The starting design is a 63-residue helical minibinder that rests its second and third helices against the target, a DUF2383 domain-containing protein from Verrucomicrobiaceae.

Target sequence: MNDPEACIHACNKLLRGELTAIETYMHVIGNCDEQVVVHTLDRIRGDHEQNANILRFQLSALGAVPDAGSDIWGAVKQTMENAAALLSDVSAITALISSERTRIREYENALLNPDLKEEIKVRLRDENLPRLRDHVVSLEVVTGR

Starting design: LIDYLRNNPPTDPDSAFQYVIALAQAVDEADGDEEDMDELEFFLPQAQEKIDEFQAEKRRRNQ

Modelled complex:
């Protein structure tokens, strides 16, 4: 029998990561002048919002309240915005690819986590993780142009 | 991750953005641990100071 508290913890970790990704994309989009790039990044941000919604649904089904983050998060968001303003579009997209690969590793680790319920793993494997892999491809296409 | 943040302060605008992404991830992973949060609260202002320096350098180059 899986430990419900450990399962909730694992889901919250993934959710916080998706919220971080959404924030990251928002700042990069805000500093990007090219409409084709902006459209692509905004679509990917929407995918992260869907991933977050899946995780929120899983947490609700487990009887948990999604973790909203800490007091430091406001300062982190401001620092991220300031840092993003310094980047060229190419450097920003390169950073997004690295972030997506980190997120992929976190999901792959979650699929190996014995504390995560199998029904949740199926959802992540079939929905959340494939989206992230597609993001890397999409971002590489944008950079390769 | 906290070890990375401690040992790899930003050196340029590109590394600064990567650093702040890593800092955001570390806040997520710390999950309220007091010792980890104390270190992150120390790292964040130092990163912002470096970013301010890079911003000032950029403005001078654009003059």

On helix 2, binder Phe17 sits among target Thr24, Val28, Ala83, Ala84, Leu87 and Ala95. Helix 3 runs along the target from Ile72 to Leu86, and in the loop between the helices, binder Asp31 forms a salt bridge with target Arg16.

All structures and outcomes here are computed, not measured, with each effect judged by comparing predicted interfaces. Each variant edits the working design, the best binder so far, and is ranked against it.

## Variant 1

Q: Binder Phe17 fills a largely nonpolar patch, Gln18 touches target Ala95, and Glu41 lies against target Ile72. What do Phe17Ile, Gln18Val and Glu41Phe do together?

A: The variant ranks worse and is dropped. It has no reliable predicted pose. Isoleucine may cover less of the patch than the aromatic ring, but no edit is isolated.

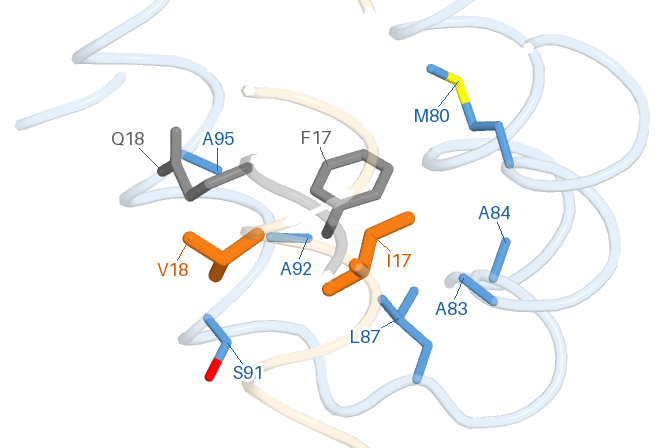
Phe17Ile and Gln18Val near target Ala83, Leu87 and Ala95, with old side chains gray, new ones orange and target residues blue. Here and below, any dashes link polar atoms that lie close in one sampled model; the text follows the consensus of the predictions, so the two can differ.

## Variant 2

Q: Binder Glu41 rests on target Ile72. What happens with Glu41Arg alone?

A: The modelled interaction gets stronger, and the edit is kept. Arg41 still touches Ile72 and adds a salt bridge to target Asp71, although binder Gln18 leaves target Ala95. The likely benefit is a positive charge replacing a negative one beside an acidic residue.

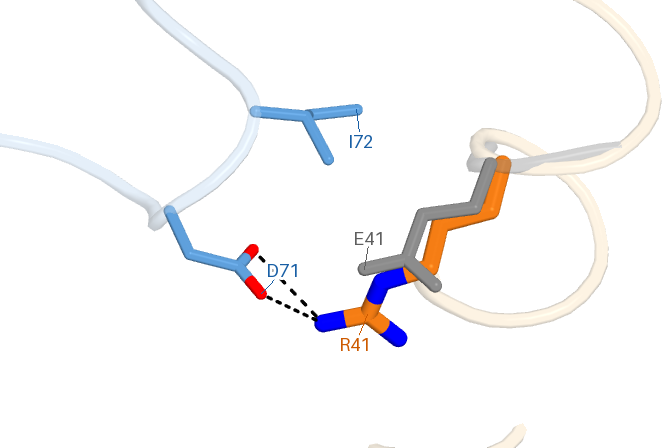
Glu41Arg with target Asp71 and Ile72.

## Variant 3

Q: Binder Val20 contacts target Thr79 and Met80, Ile21 meets target Thr24, and Gln48 hydrogen-bonds to target Thr79 and Asn82. How do Val20Glu, Ile21Ala and Gln48Leu fare?

A: They rank far worse and are discarded. The model cannot place this binder with confidence. A charge beside Met80, a smaller side chain at 21 and the removal of a hydrogen-bonding amide could each contribute.

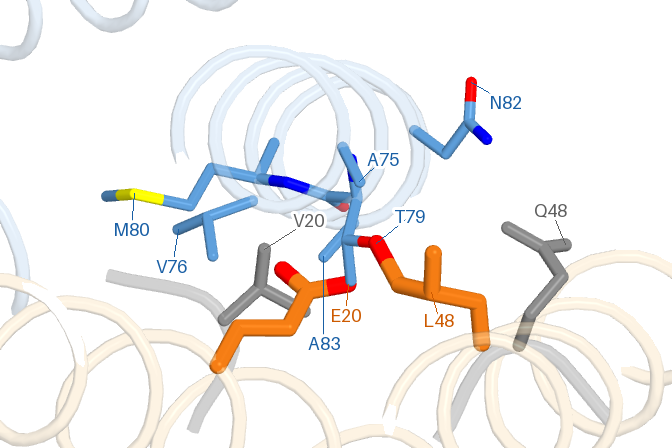
Val20Glu and Gln48Leu beside target Thr79, Met80 and Asn82.

## Variant 4

Q: Binder Asp14 touches target Leu87 and hydrogen-bonds to target Ser91. Ile21 meets target Thr24, while Asp28 pairs with target Arg16 and hydrogen-bonds to target Thr20. What follows from Asp14Pro, Ile21Leu and Asp28Asn?

A: This variant ranks better and becomes the working design. Pro14 and Leu21 keep their neighbors, and Asn28 leans on Arg16, but the polar bonds at 14 and 28 are gone. Elsewhere, binder Gln25 gains hydrogen bonds to target Arg103 and Glu106, and Gln18 returns to target Ala95. Those gains may outweigh the losses, and proline often suits a helix's first turn, but the credit cannot be divided.

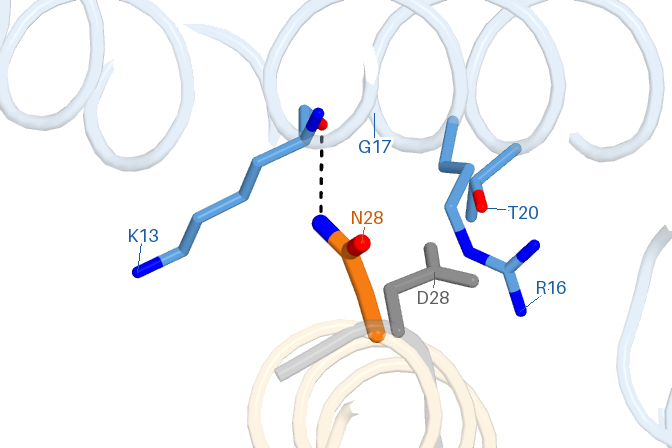
Asp28Asn with target Arg16 and Thr20.

## Variant 5

Q: Binder Gln18 lies on target Ala95, Val20 sits against target Thr79 and Met80, and Leu40 grazes target Ile72. Where do Gln18Tyr, Val20Ser and Leu40Tyr lead?

A: The modelled interaction gets much weaker, so none is kept. No dependable pose emerges. Serine gives up nonpolar surface facing Met80, and the tyrosines may be hard to accommodate.

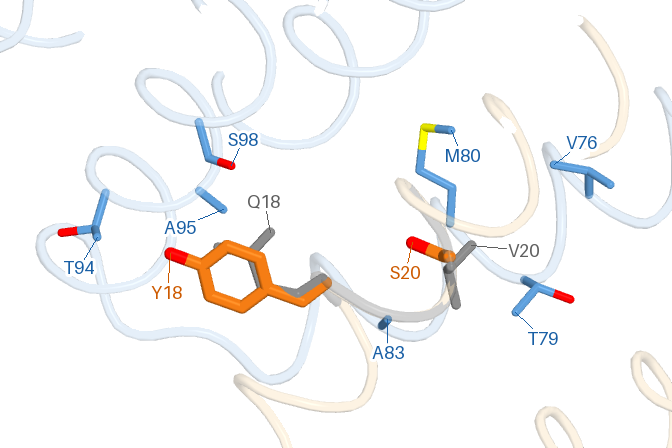
Val20Ser and Gln18Tyr near target Thr79, Met80 and Ala95.

## Variant 6

Q: Binder Val27 and Arg41 touch target Ile72, Arg41 also pairs with target Asp71, and Ile51 contacts target Asn82 and Ala83. What comes of Val27Ile, Arg41Glu and Ile51Val?

A: The result ranks worse, leaving the working design unchanged. Ile27 also reaches target Trp73, Val51 keeps the same partners, and binder Asn28 gains a hydrogen bond to target Arg16. However, the Asp71 salt bridge disappears, as do binder Leu44's contact with target Thr79 and Gln48's bond to Asn82. Given variant 2, the charge reversal is the likeliest cause.

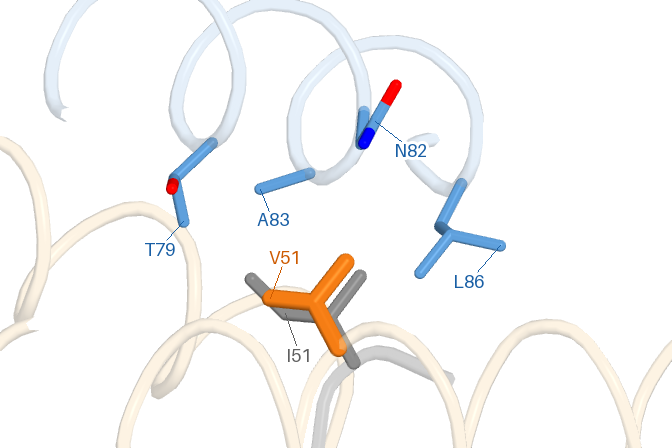
Ile51Val with target Asn82 and Ala83.

## Variant 7

Q: Binder Ala24 faces target Trp73, Glu29 lies near the similarly charged target Glu106, and Gln55 touches target Leu86. How does the binder respond to Ala24Pro, Glu29Gly and Gln55Leu?

A: Its ranking is far worse, and the edits are set aside. The predicted placement is uncertain. Proline in mid-helix and a flexible glycine may unsettle helix 2, swamping any benefit from removing a repulsive charge.

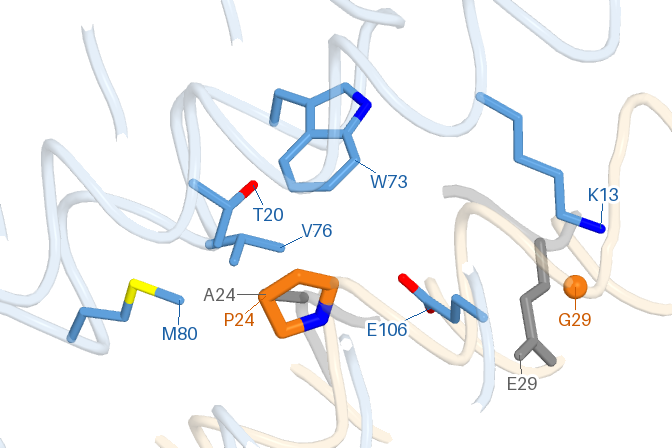
Ala24Pro and Glu29Gly near target Trp73 and Glu106.

## Variant 8

Q: Binder Pro9 and Ala47 have no lasting contact with the target, while Ile51 meets target Asn82 and Ala83. What is the effect of Pro9Met, Ala47Leu and Ile51Val?

A: The modelled interaction gets stronger, and all three edits carry forward. Leu47 now reaches target Thr79, Val51 keeps its partners, and Met9 makes no consistent contact. Binder Leu21 gains target Ala95, and Lys58 hydrogen-bonds to the backbone of target Ala85. Binder Leu44 shifts from Thr79 toward target Ile72, and Gln48 loses its bond to Asn82. The added packing at 47 is a plausible explanation, though it is not tested alone.

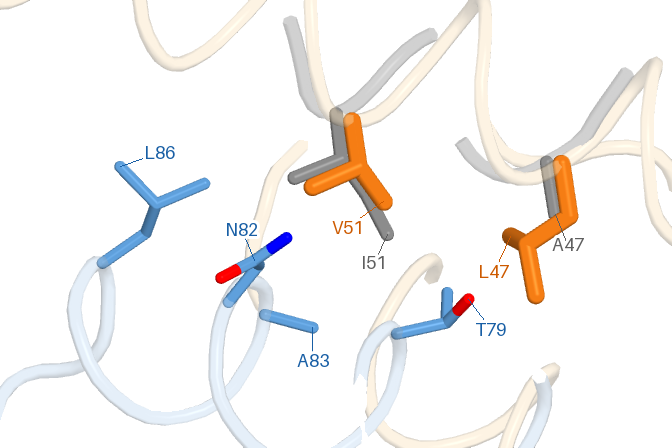
Ile51Val and Ala47Leu with target Thr79, Asn82 and Ala83.

## Variant 9

Q: Binder Pro13 touches target Leu86, Asn28 has a backbone hydrogen bond with target Arg16, and Leu47 rests on target Thr79. What do Pro13Gln, Asn28Thr and Leu47Lys bring?

A: A far worse ranking follows, and the working design stands. There is no trustworthy pose to inspect. Two nonpolar contact residues become polar or charged, and threonine is a poor helix former, so several causes are possible.

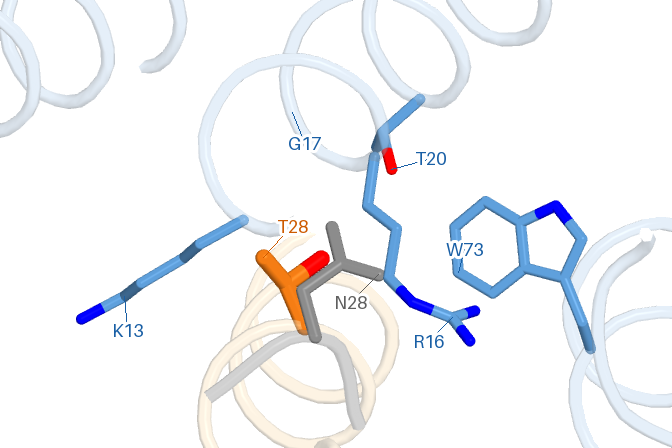
Asn28Thr near target Arg16 and Thr20.

## Variant 10

Q: Binder Val20 meets target Thr79 and Met80, and Leu44 covers target Ile72, Ala75 and Val76. Asp31 bonds with target His9 and Arg16, close to the target's acidic Asp67. How do Val20Leu, Asp31Gln and Leu44Asp compare?

A: The modelled interaction is much weaker, and the variant is dropped. Its pose is unresolved. Aspartate at 44 would face nonpolar side chains, glutamine at 31 cannot form a salt bridge, and leucine may fit position 20 poorly.

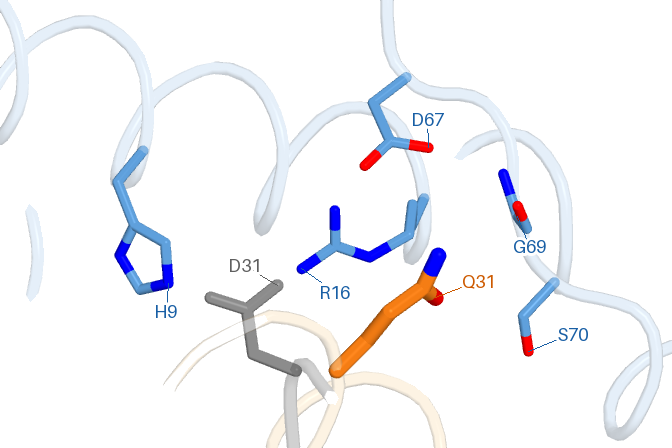
Asp31Gln with target His9, Arg16 and Asp67.

## Variant 11

Q: Binder Pro13 contacts target Leu86, Ala24 faces target Trp73, and Asp31 engages target His9 and Arg16. What happens with Pro13Phe, Ala24His and Asp31Trp?

A: This combination ranks far worse and is not kept. The model finds no convincing arrangement. Three rings replacing compact residues may crowd the interface, and position 31 again loses its charge.

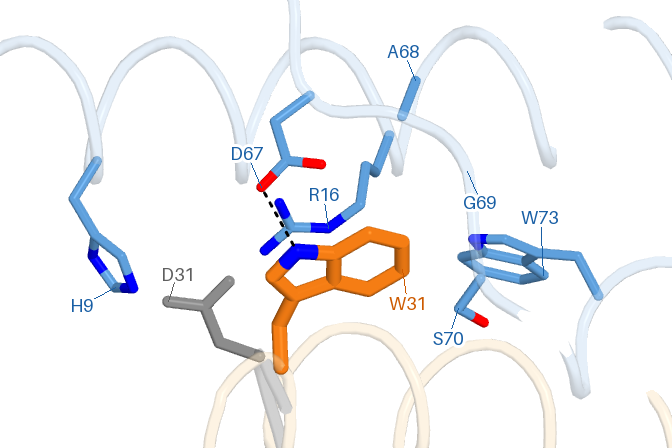
Asp31Trp near target His9, Arg16 and Trp73.

## Variant 12

Q: Binder Gln18 touches target Ala95, Leu21 nestles among target Thr24, Met80 and Ala95, and Leu23 brushes target Val76. What results from Gln18Lys, Leu21Lys and Leu23Glu?

A: The modelled interaction gets far weaker, so the working design stays. The binder's position is again uncertain. These edits put charges next to uncharged target residues, which probably costs more in lost hydration than it returns.

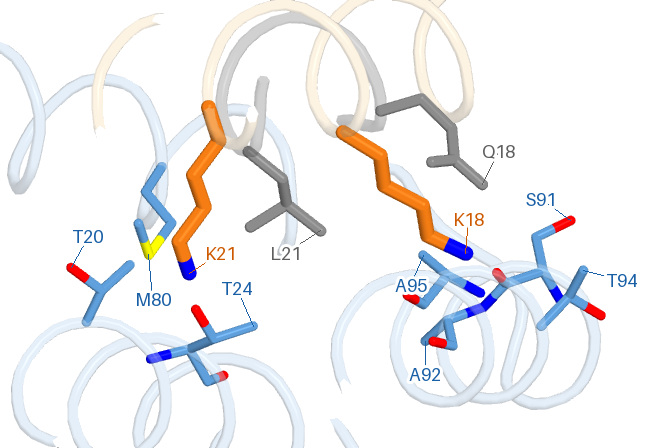
Leu21Lys and Gln18Lys near target Thr24, Met80 and Ala95, with the variant laid onto the earlier design's pose.

## Variant 13

Q: Binder Pro13 and Lys58 touch target Leu86, Lys58 also bonds to the backbone of target Ala85, and Ala16 skims target Ala83. How do Pro13Phe, Ala16Asn and Lys58Trp perform?

A: They rank far worse and are left behind. Phe13 and Asn16 only graze the target, and Trp58 keeps Leu86 but loses the hydrogen bond. Binder Gln55 gains a bond to the backbone of target Asn82, while Pro14 comes off target Leu87 and Ser91. The bulkier residues may lift the start of helix 2 away.

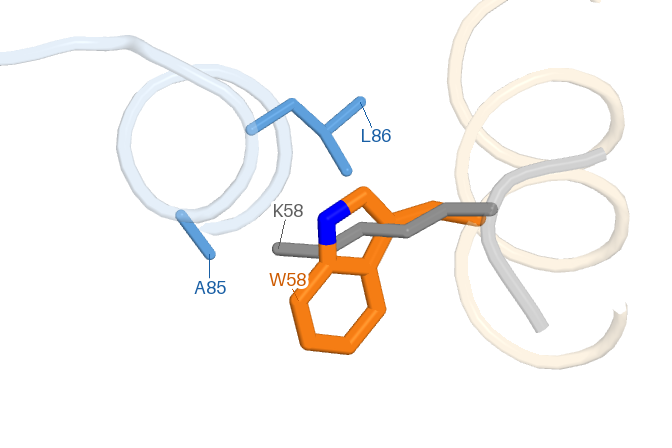
Lys58Trp with target Ala85 and Leu86.

## Variant 14

Q: Binder Gln18 contacts target Ala95, Glu29 sits near target Glu106, and Gln55 lies against target Leu86. What do Gln18Ala, Glu29Pro and Gln55Gly change?

A: The variant is discarded after ranking far worse. Ala18 has no stable contact, Gly55 scarcely reaches Leu86, and Pro29 meets target Arg16. Binder Leu40 gains target Ile72 and Gln48 bonds to the backbone of target Ala75, but binder Pro14, Phe17 and Leu21 lose target Ser91, Val28 and Ala95, respectively. Proline may distort the end of helix 2 and shift its packing.

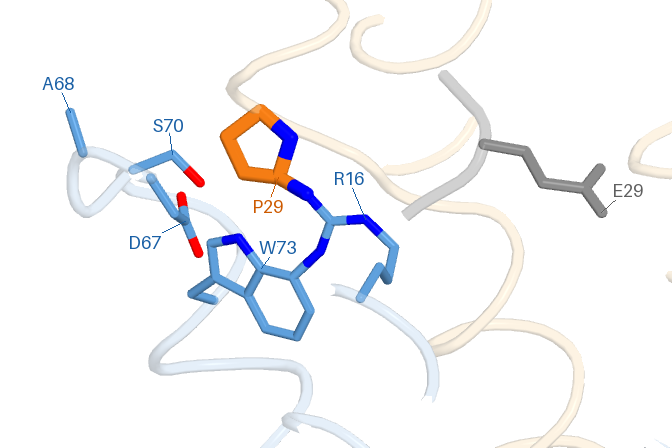
Glu29Pro near target Arg16 and Trp73, with the old binder laid onto the new pose.

## Variant 15

Q: Binder Gln18 rests against target Ala95. What does Gln18Val do by itself?

A: The ranking is essentially unchanged, and Gln18 stays. Val18 makes only glancing contact with Ala95, which suggests that this contact matters little. It also points toward the other two edits as the source of the decline in variant 1.

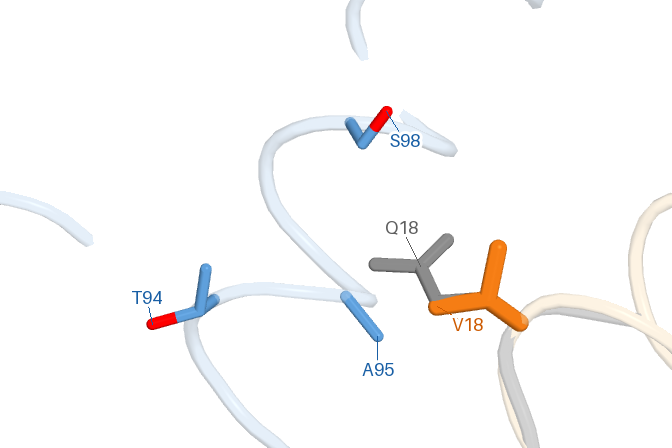
Gln18Val with target Thr94, Ala95 and Ser98.

## Variant 16

Q: Binder Ala16 grazes target Ala83, Phe17 occupies the patch around target Leu87, and Asn28 has a backbone bond with target Arg16. What follows from Ala16Pro, Phe17Tyr and Asn28Ala?

A: The modelled interaction weakens sharply, and none of the edits is adopted. No pose can be trusted. Proline may strain the helix, and tyrosine's hydroxyl may lack room or a partner, but the causes cannot be separated.

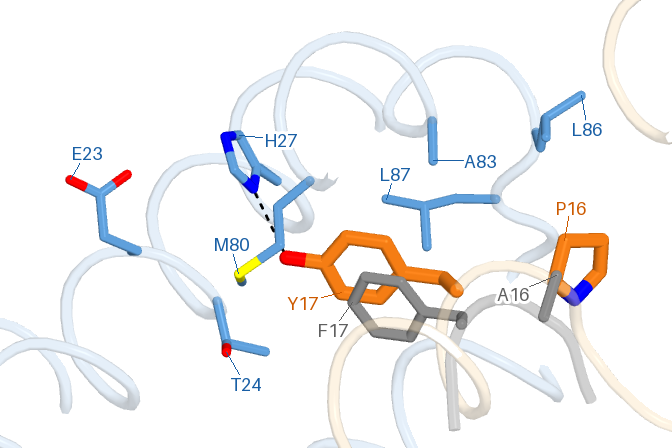
Phe17Tyr and Ala16Pro near target Thr24, Ala83 and Leu87.

## The final design

The best design overall is variant 8, which ranks far better than the start and has a confidently predicted interface. It carries Pro9Met, Asp14Pro, Ile21Leu, Asp28Asn, Glu41Arg, Ala47Leu and Ile51Val.

Final design: LIDYLRNNMPTDPPSAFQYVLALAQAVNEADGDEEDMDELRFFLPQLQEKVDEFQAEKRRRNQ

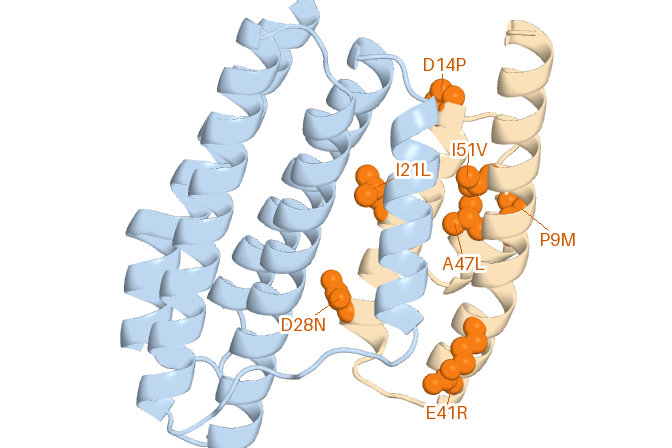
The whole final complex, with the target pale blue, the binder pale orange and side chains that differ from the start as orange spheres.

## What this target wants

The predictions favor a nonpolar center. On binder helix 2, that means Phe17 in the patch around target Leu87, Val20 and Leu21 against target Met80, and a small Ala24 facing target Trp73. Pro13 and Pro14 provide compact contacts with target Leu86 and Leu87. On helix 3, Leu44, Leu47 and Val51 follow the target from Ile72 to Ala83.

Around that center, the predictions favor matched polar partners. The clearest case, supported by a single edit, is a positive binder Arg41 beside target Asp71. The final model also pairs an acidic binder Asp31 with target His9 and Arg16, Gln25 with target Arg103 and Glu106, Gln48 with target Thr79, and Lys58 with the backbone of target Ala85. Binder position 18 tolerates either glutamine or valine.

The predictions argue against charges at binder positions 20, 21, 44 and 47, bulky rings at 13, 24 and 31, replacing Phe17, and introducing proline or glycine beyond the opening residues of a helix. These warnings come from combined edits, so each remains tentative.